Minibinder design against a DUF4625 domain-containing protein

The binder covers a surface made mostly of beta strands, with a little adjoining loop, on a DUF4625 domain-containing protein from the Bacteroidota/Chlorobiota group. Every structure here is computed, and each verdict rests on a prediction of the interface, not on a measured affinity.

Target sequence, which may be one domain of the protein: MKKPLSFIFLFASLVFLAGCSEEERVFEITKTEVFPMLIDSTTQQWEINIPIIVKGYSENRDGEQYVRKVMFKVELITPDGKKADTFEELDTATEEESKPDTKMDVQFYVQPADSGEYTAKISITDEFTKKTITKDQKFKVR

Starting binder, 66 residues: MPPELPDRLRGAADDASMVRYMRARYTEVLRRALDDDALYAEVLEGYLDFLRANGIDPASVRIPER

Here is the predicted structure of the unmutated complex.
Amino acid sequence: MKKPLSFIFLFASLVFLAGCSEEERVFEITKTEVFPMLIDSTTQQWEINIPIIVKGYSENRDGEQYVRKVMFKVELITPDGKKADTFEELDTATEEESKPDTKMDVQFYVQPADSGEYTAKISITDEFTKKTITKDQKFKVR
Amino acid sequence: MPPELPDRLRGAADDASMVRYMRARYTEVLRRALDDDALYAEVLEGYLDFLRANGIDPASVRIPER
Repeated sequence: MKKPLSFIFLFASLVFLAGCSEEERVFEITKTEVFPMLIDSTTQQWEINIPIIVKGYSENRDGEQYVRKVMFKVELITPDGKKADTFEELDTATEEESKPDTKMDVQFYVQPADSGEYTAKISITDEFTKKTITKDQKFKVR
Repeated sequence: MPPELPDRLRGAADDASMVRYMRARYTEVLRRALDDDALYAEVLEGYLDFLRANGIDPASVRIPER
């Protein structure tokens, strides 16, 4: 009744194509860097810019369109271990084309900024799969 | 003051778009600091360090001056 050879041939074809179609997206932060910038020396106000680039998030199809839903969360930790601020923004968008990556430019203001080593604790969640990836970025504020 | 989320280039991530954004931010802060010599000097030092770290000749960029 069943043709094991035909089924095996189909699997063999899929195995060959799997080698060529091994483009499963890895959900990861591909680029981030912290740029602390003094903006007022009298008040010791600092602007902290953290550009974040992410790839491998899910894209759901809505007709001919591609939908993403990616949560960007960053906690700014002071040198003495306290949470100075939190950034939390949902990147939800509908695009006409598949996008290989997305980015968020995270910005904090700290006033007055103590000298020392800060930590940006980055958490990125794909809201379709509920998968979360994290990265800690250490940086100095003079 | 609310965080300012600049418009982002959609599509492929590249270092050029991030460098372009940070160049604009440094330039804006330098322009605001024209009347504050200490702030201007510190921000300029940071901008020159940023440019060199990204392989950009500081002589090739326009820096706000009085």

Edits are in the binder. Each mutant is made from, and compared with, the best design so far, called the working design.

Mutant 1. With p.Asp14His and p.Met18Phe, computed binding goes up sharply. The starting binder has no reliable placement on the target, but now His14, in a loop, lies against target Lys31, Thr32, Glu33, Phe35 and Pro51 and hydrogen-bonds to Glu33. Phe18, in helix 1, rests on target Phe35, Asn49, Pro51 and Asp105. An aromatic ring plausibly suits the nonpolar Phe35 and Pro51, and losing Asp14 may relieve repulsion from Glu33. Neither edit can be credited alone, and both enter the working design.

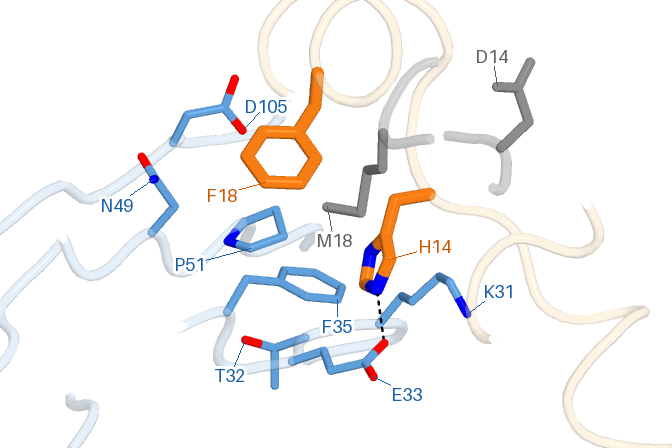
The edits p.Asp14His and p.Met18Phe near target Glu33, Phe35 and Pro51, with old side chains gray, new ones orange and target residues blue. Only one of the repeated predictions is pictured each time, with dashes for its possible hydrogen bonds; the description keeps to bonds found in a majority of the models.

Mutant 2. The edit p.Leu39Trp comes out far behind in the prediction and is not kept. Leu39, in helix 2, sits against target Leu38 and Ser41, whereas the tryptophan version cannot be placed with confidence. The larger ring may fit poorly in this particular arrangement, but the contacts do not establish a cause.

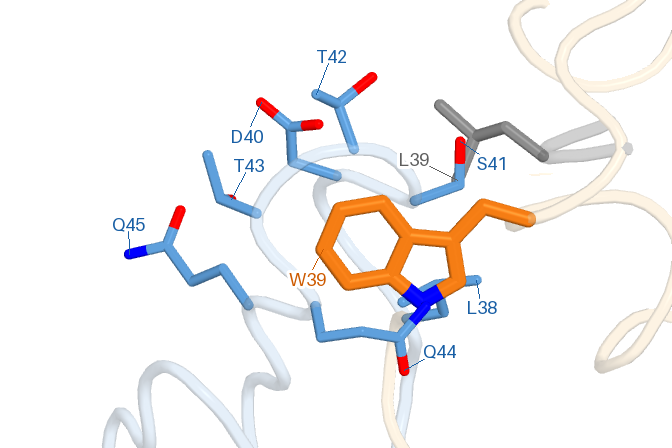
The edit p.Leu39Trp, overlaid on the earlier pose, near target Leu38, Asp40 and Ser41.

Mutant 3. Together, p.Ala12Gln and p.Asn54Thr make the binder more likely to bind, by the model. Loop residue Ala12 only grazes target Lys31, while Gln12 forms a backbone hydrogen bond with it. In helix 2, Asn54 brushes target Phe35 and Thr54 makes no lasting contact. Elsewhere, binder Met22 and Ala53 settle onto Phe35, and binder Arg32 hydrogen-bonds to the backbone of target Ile39. The gain may therefore reflect better seating overall. Both edits are carried forward.

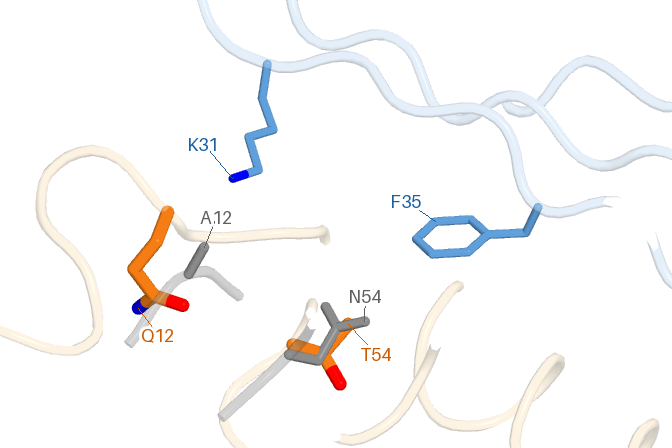
The edits p.Ala12Gln and p.Asn54Thr with target Lys31 and Phe35.

Mutant 4. Predicted affinity falls steeply with p.Phe18Lys and p.Arg32Trp, and the model loses a dependable pose. Lysine puts a charge where Phe18 covers target Phe35 and Pro51, and tryptophan replaces the helix 1 arginine that bonds to the backbone of target Ile39. Losing the aromatic packing is a plausible cause, though the two effects cannot be separated. Both edits are dropped.

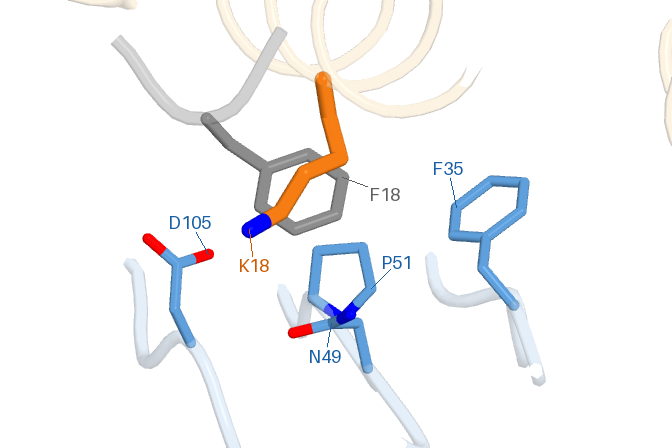
The edit p.Phe18Lys with target Phe35, Asn49, Pro51 and Asp105.

Mutant 5. The pair p.Arg25Val and p.Glu42Tyr is predicted to be very harmful and is set aside. Arg25, in helix 1, lies on target Met37 and forms a salt bridge with target Glu47. Glu42, in helix 2, lies on target Leu38 and Trp46 and pairs with target Arg142. Both replacements are uncharged, and losing either ion pair could explain why no convincing complex remains.

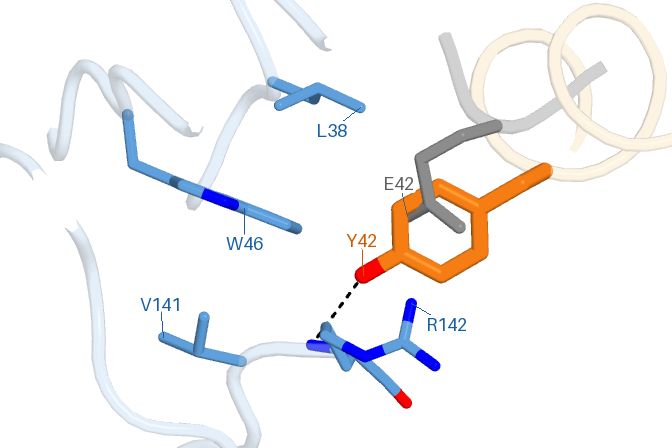
The edit p.Glu42Tyr with target Leu38, Trp46 and Arg142.

Mutant 6. On its own, p.Arg25Tyr sends computed binding far down, so Arg25 stays. Tyrosine could in principle cover target Met37, but it cannot form the salt bridge with target Glu47, and the binder's position becomes uncertain. This single edit suggests that the site needs a positive charge on a long, flexible side chain.

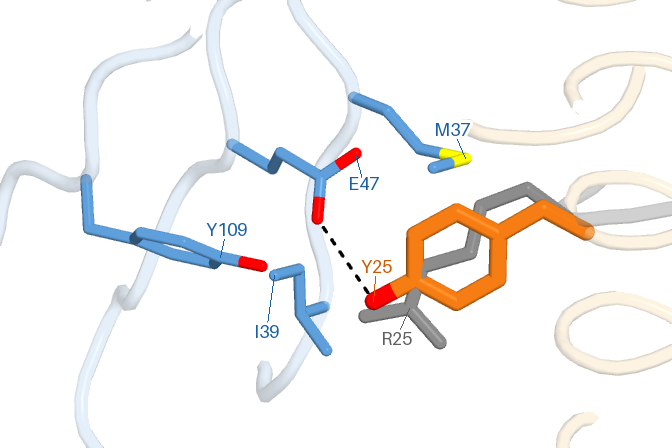
The edit p.Arg25Tyr with target Met37, Ile39, Glu47 and Tyr109.

Mutant 7. Made in the current background, p.Leu39Trp comes out ahead in the prediction and joins the working design. Binder Leu39 here touches target Leu38 and Ile39. Trp39 extends over Asp40 and Ser41 as well and hydrogen-bonds to the backbone of Leu38, while binder His14 loses contact with target Phe35. The indole offers both a broad face and a hydrogen-bond donor. Only Gln12 and Thr54 distinguish this sequence from mutant 2, so the seating they bring may be what lets the ring fit.

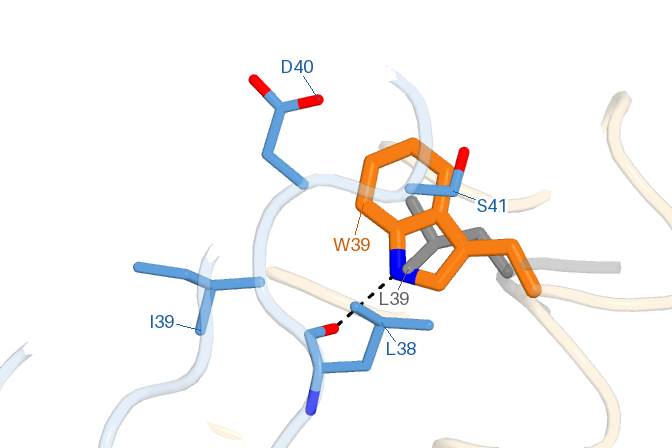
The edit p.Leu39Trp with target Leu38, Ile39, Asp40 and Ser41.

Mutant 8. A binder carrying p.Phe18Val and p.Arg32Met is much less likely to bind, by the model, and is discarded. No trustworthy pose emerges. Valine is nonpolar but probably too short to span target Phe35, Asn49, Pro51 and Asp105 as Phe18 does. Methionine also lacks the donor groups that Arg32 offers the backbone of target Ile39, so the blame cannot be assigned to one edit.

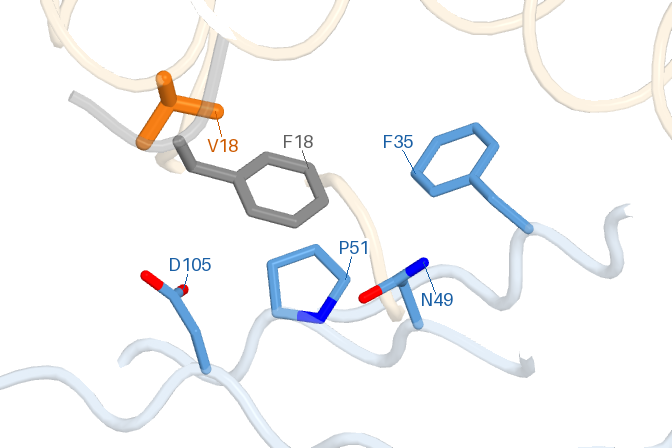
The edit p.Phe18Val, overlaid on the earlier pose, with target Phe35, Asn49, Pro51 and Asp105.

Mutant 9. Combining p.Arg25Ile with p.Tyr26Trp causes a large fall in predicted affinity, and neither is retained. Arg25 and Tyr26 are helix 1 neighbors that both lean on target Met37. Isoleucine gives up the salt bridge to target Glu47, which may be enough to account for the loss of a well-defined pose. Whether tryptophan would fit at position 26 remains open.

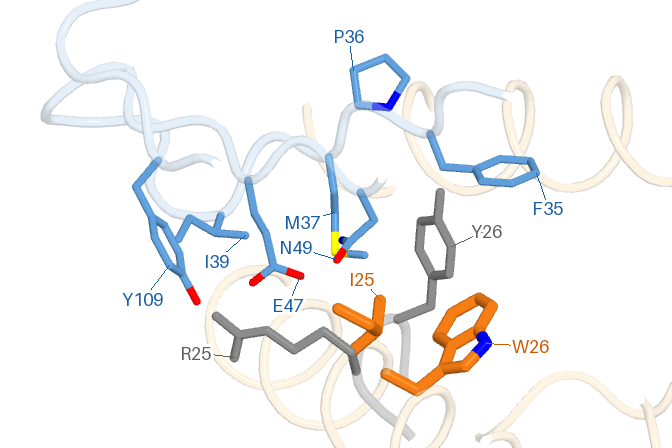
The edits p.Arg25Ile and p.Tyr26Trp, overlaid on the earlier pose, near target Met37 and Glu47.

Mutant 10. The edits p.Arg25Asn and p.Arg32Tyr leave the binder far behind in the prediction, without a reliable placement. Asparagine is polar but short and neutral, so it is unlikely to replace Arg25 against target Met37 and Glu47. The Arg32 bond to the backbone of target Ile39 is given up too. The working design is unchanged.

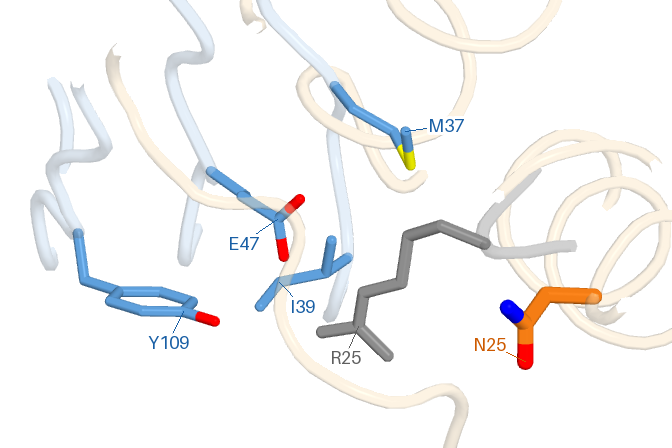
The edit p.Arg25Asn, overlaid on the earlier pose, near target Met37, Ile39 and Glu47.

Mutant 11. Computed binding goes down heavily with p.Arg25Met and p.Phe50Gly, which are both rejected. Methionine resembles the stalk of arginine but has no charge for target Glu47. Glycine removes the ring that Phe50, in helix 2, sets against target Phe35, and may also loosen that helix. Either change could be why the model cannot settle on a complex.

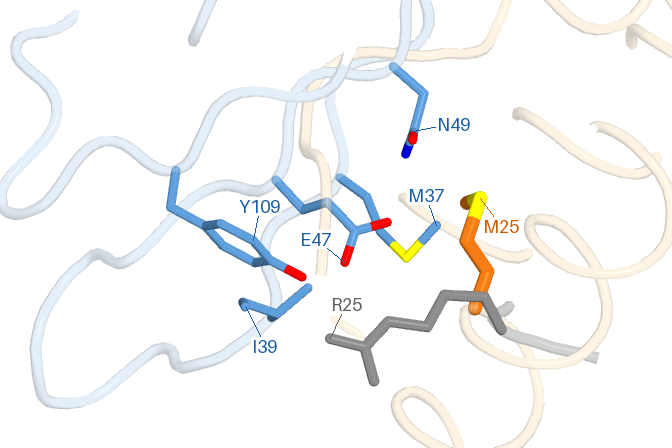
The edit p.Arg25Met, overlaid on the earlier pose, near target Met37, Glu47 and Asn49.

Mutant 12. The model predicts p.Ser17Gln with p.Phe50Met to be strongly harmful, and the pair is not kept. The binder adopts a different pose, in which Met50 meets target Met37 instead of Phe35. In helix 1, Ser17 has only a glancing contact with target Lys103, and Gln17 has no consistent partner. The Phe50 ring may help hold the original alignment, although this mutant does not isolate it.

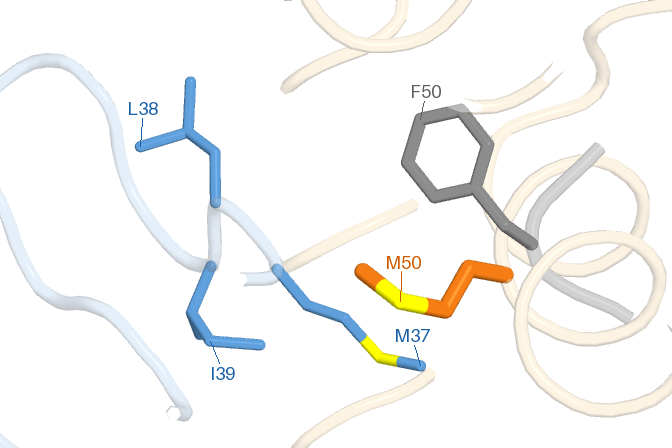
The edit p.Phe50Met, with the old binder overlaid on the new pose, near target Met37, Leu38 and Ile39.

Mutant 13. With p.Asp15Thr and p.Tyr26Phe, predicted affinity stays about level, and the working design stands. Loop residue Asp15 forms a salt bridge with target Lys103, whereas Thr15 only skims Lys103 and Ile53. Phe26 rests on target Met37 just as Tyr26 does. Unless the two effects cancel, neither that salt bridge nor the tyrosine hydroxyl contributes much.

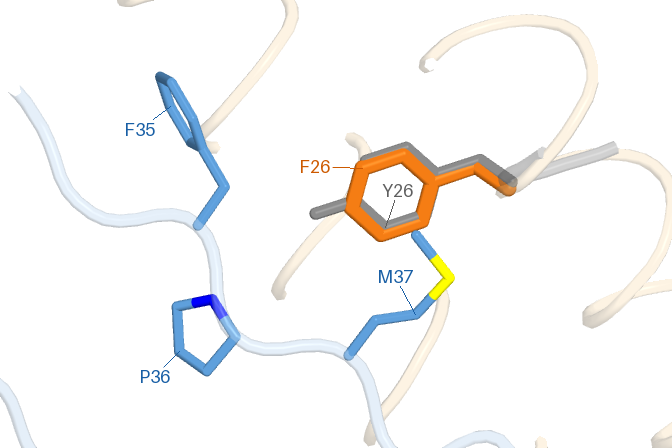
The edit p.Tyr26Phe with target Phe35, Pro36 and Met37.

Mutant 14. The combination of p.Phe18His and p.Arg25Lys is far less likely to bind, by the model, and goes no further. Its position on the target is unresolved. Lysine preserves the charge facing target Glu47, while histidine sets a smaller, more polar ring against target Phe35 and Pro51. Chemistry points toward position 18, but this pair alone cannot show that.

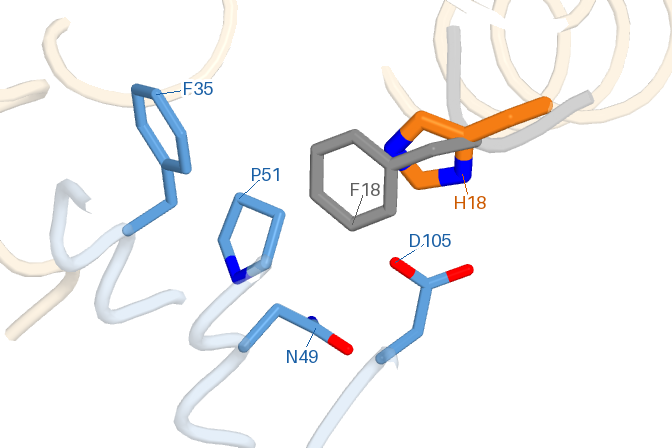
The edit p.Phe18His, overlaid on the earlier pose, with target Phe35, Asn49, Pro51 and Asp105.

Mutant 15. Together, p.Arg25Lys and p.Arg32Ala are predicted to be harmless, though with no clear gain they are not adopted. Lys25 keeps both the packing on target Met37 and the salt bridge with Glu47, while Ala32 loses the hydrogen bond to target Ile39. Binder Tyr21 gains packing on Glu47, and binder Phe18 slips off target Phe35. Arg32 thus appears dispensable and Lys25 acceptable, which makes the position 18 edits the likelier culprits in mutants 4, 8 and 14.

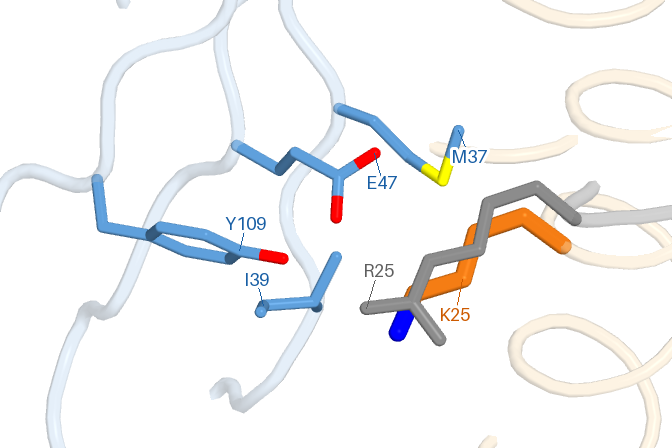
The edit p.Arg25Lys with target Met37, Ile39, Glu47 and Tyr109.

Mutant 16. Predicted affinity falls a long way with p.Val29Tyr and p.Glu45Asp, and both are left out. Tyr29, in helix 1, still touches target Met37 and Ile39 as Val29 does, but the shorter Asp45, in helix 2, loses the salt bridge to target Arg142. Binder Met22, Arg25 and Arg32 also lose their respective packing or bonding with target Phe35, Glu47 and Ile39. These losses along helix 1 suggest that the bulky tyrosine props it away from the surface.

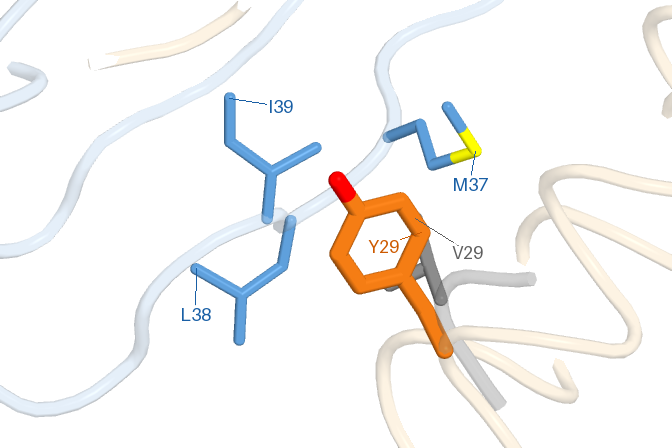
The edit p.Val29Tyr with target Met37, Leu38 and Ile39.

Mutant 17. The pair p.Met22Gln and p.Tyr26Phe comes out well behind in the prediction, by a large margin, and is dropped. Met22, in helix 1, lies on target Phe35 and Asn49, and Tyr26 on target Met37, but the mutant has no credible pose. Since Phe26 is tolerated in mutant 13, suspicion falls on Gln22, whose polar amide is probably a poor partner for the Phe35 ring.

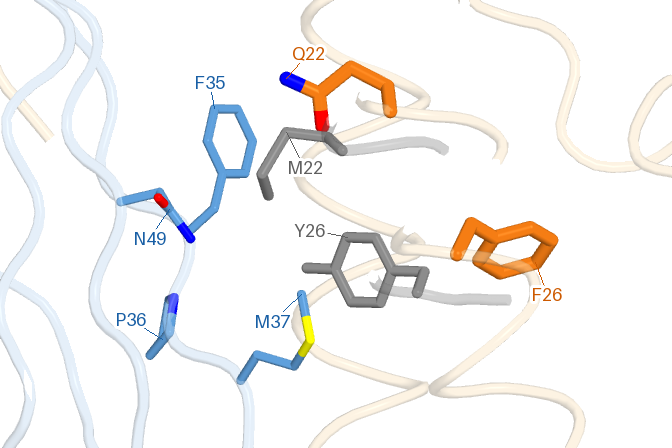
The edits p.Met22Gln and p.Tyr26Phe, overlaid on the earlier pose, near target Phe35, Met37 and Asn49.

Mutant 18. Computed binding is essentially unchanged by p.Glu45Asn, and Glu45 is retained. Asn45 makes no persistent contact, so the salt bridge to target Arg142 seems expendable, perhaps because binder Glu42 also pairs with that arginine. This supports Tyr29 as the main problem in mutant 16.

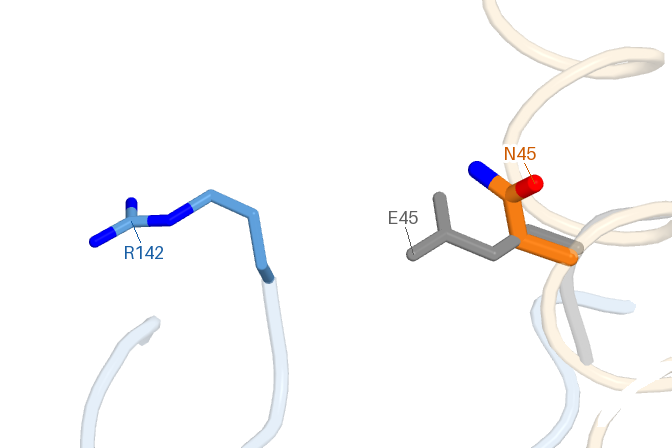
The edit p.Glu45Asn with target Arg142.

The best design overall is mutant 7, which carries p.Ala12Gln, p.Asp14His, p.Met18Phe, p.Leu39Trp and p.Asn54Thr. It has a confidently modelled interface and comes out far ahead of the starting binder in the prediction.

Final sequence: MPPELPDRLRGQAHDASFVRYMRARYTEVLRRALDDDAWYAEVLEGYLDFLRATGIDPASVRIPER

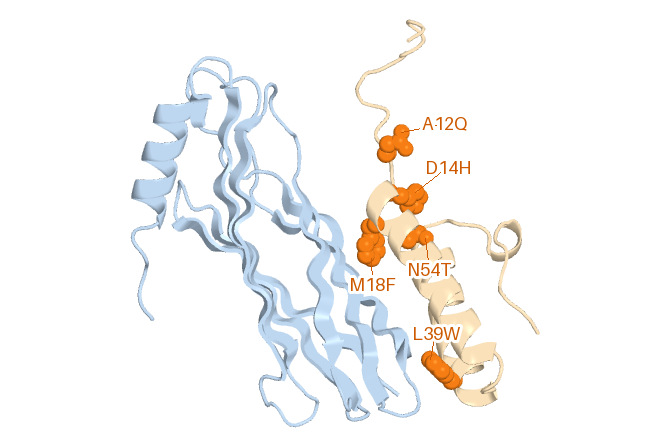
The whole final complex, with the target pale blue, the binder pale orange and side chains that differ from the start as orange spheres.

On this target, the predictions favor nonpolar cover for Phe35, Pro51 and Met37, with a positive charge facing Glu47. In binder helix 1, that means phenylalanine at 18, methionine at 22, arginine or lysine at 25, tyrosine or phenylalanine at 26 and a compact valine at 29. In helix 2, they favor keeping Phe50 on target Phe35 and, once the binder is suitably seated, tryptophan at 39 along target Leu38 to Ser41. Binder Glu42 is worth keeping opposite target Arg142, although it is never edited alone. Binder Tyr21, which hydrogen-bonds to target Glu47 and Gln107, is untested.

The contacts made by binder Asp15, Arg32 and Glu45 look more negotiable. The predictions argue against a neutral residue at 25, smaller or more polar residues at 18, a polar one at 22, added bulk at 29 and loss of the ring at 50. Of these, only the warning at position 25 rests on a single edit, and the others are inferred from pairs.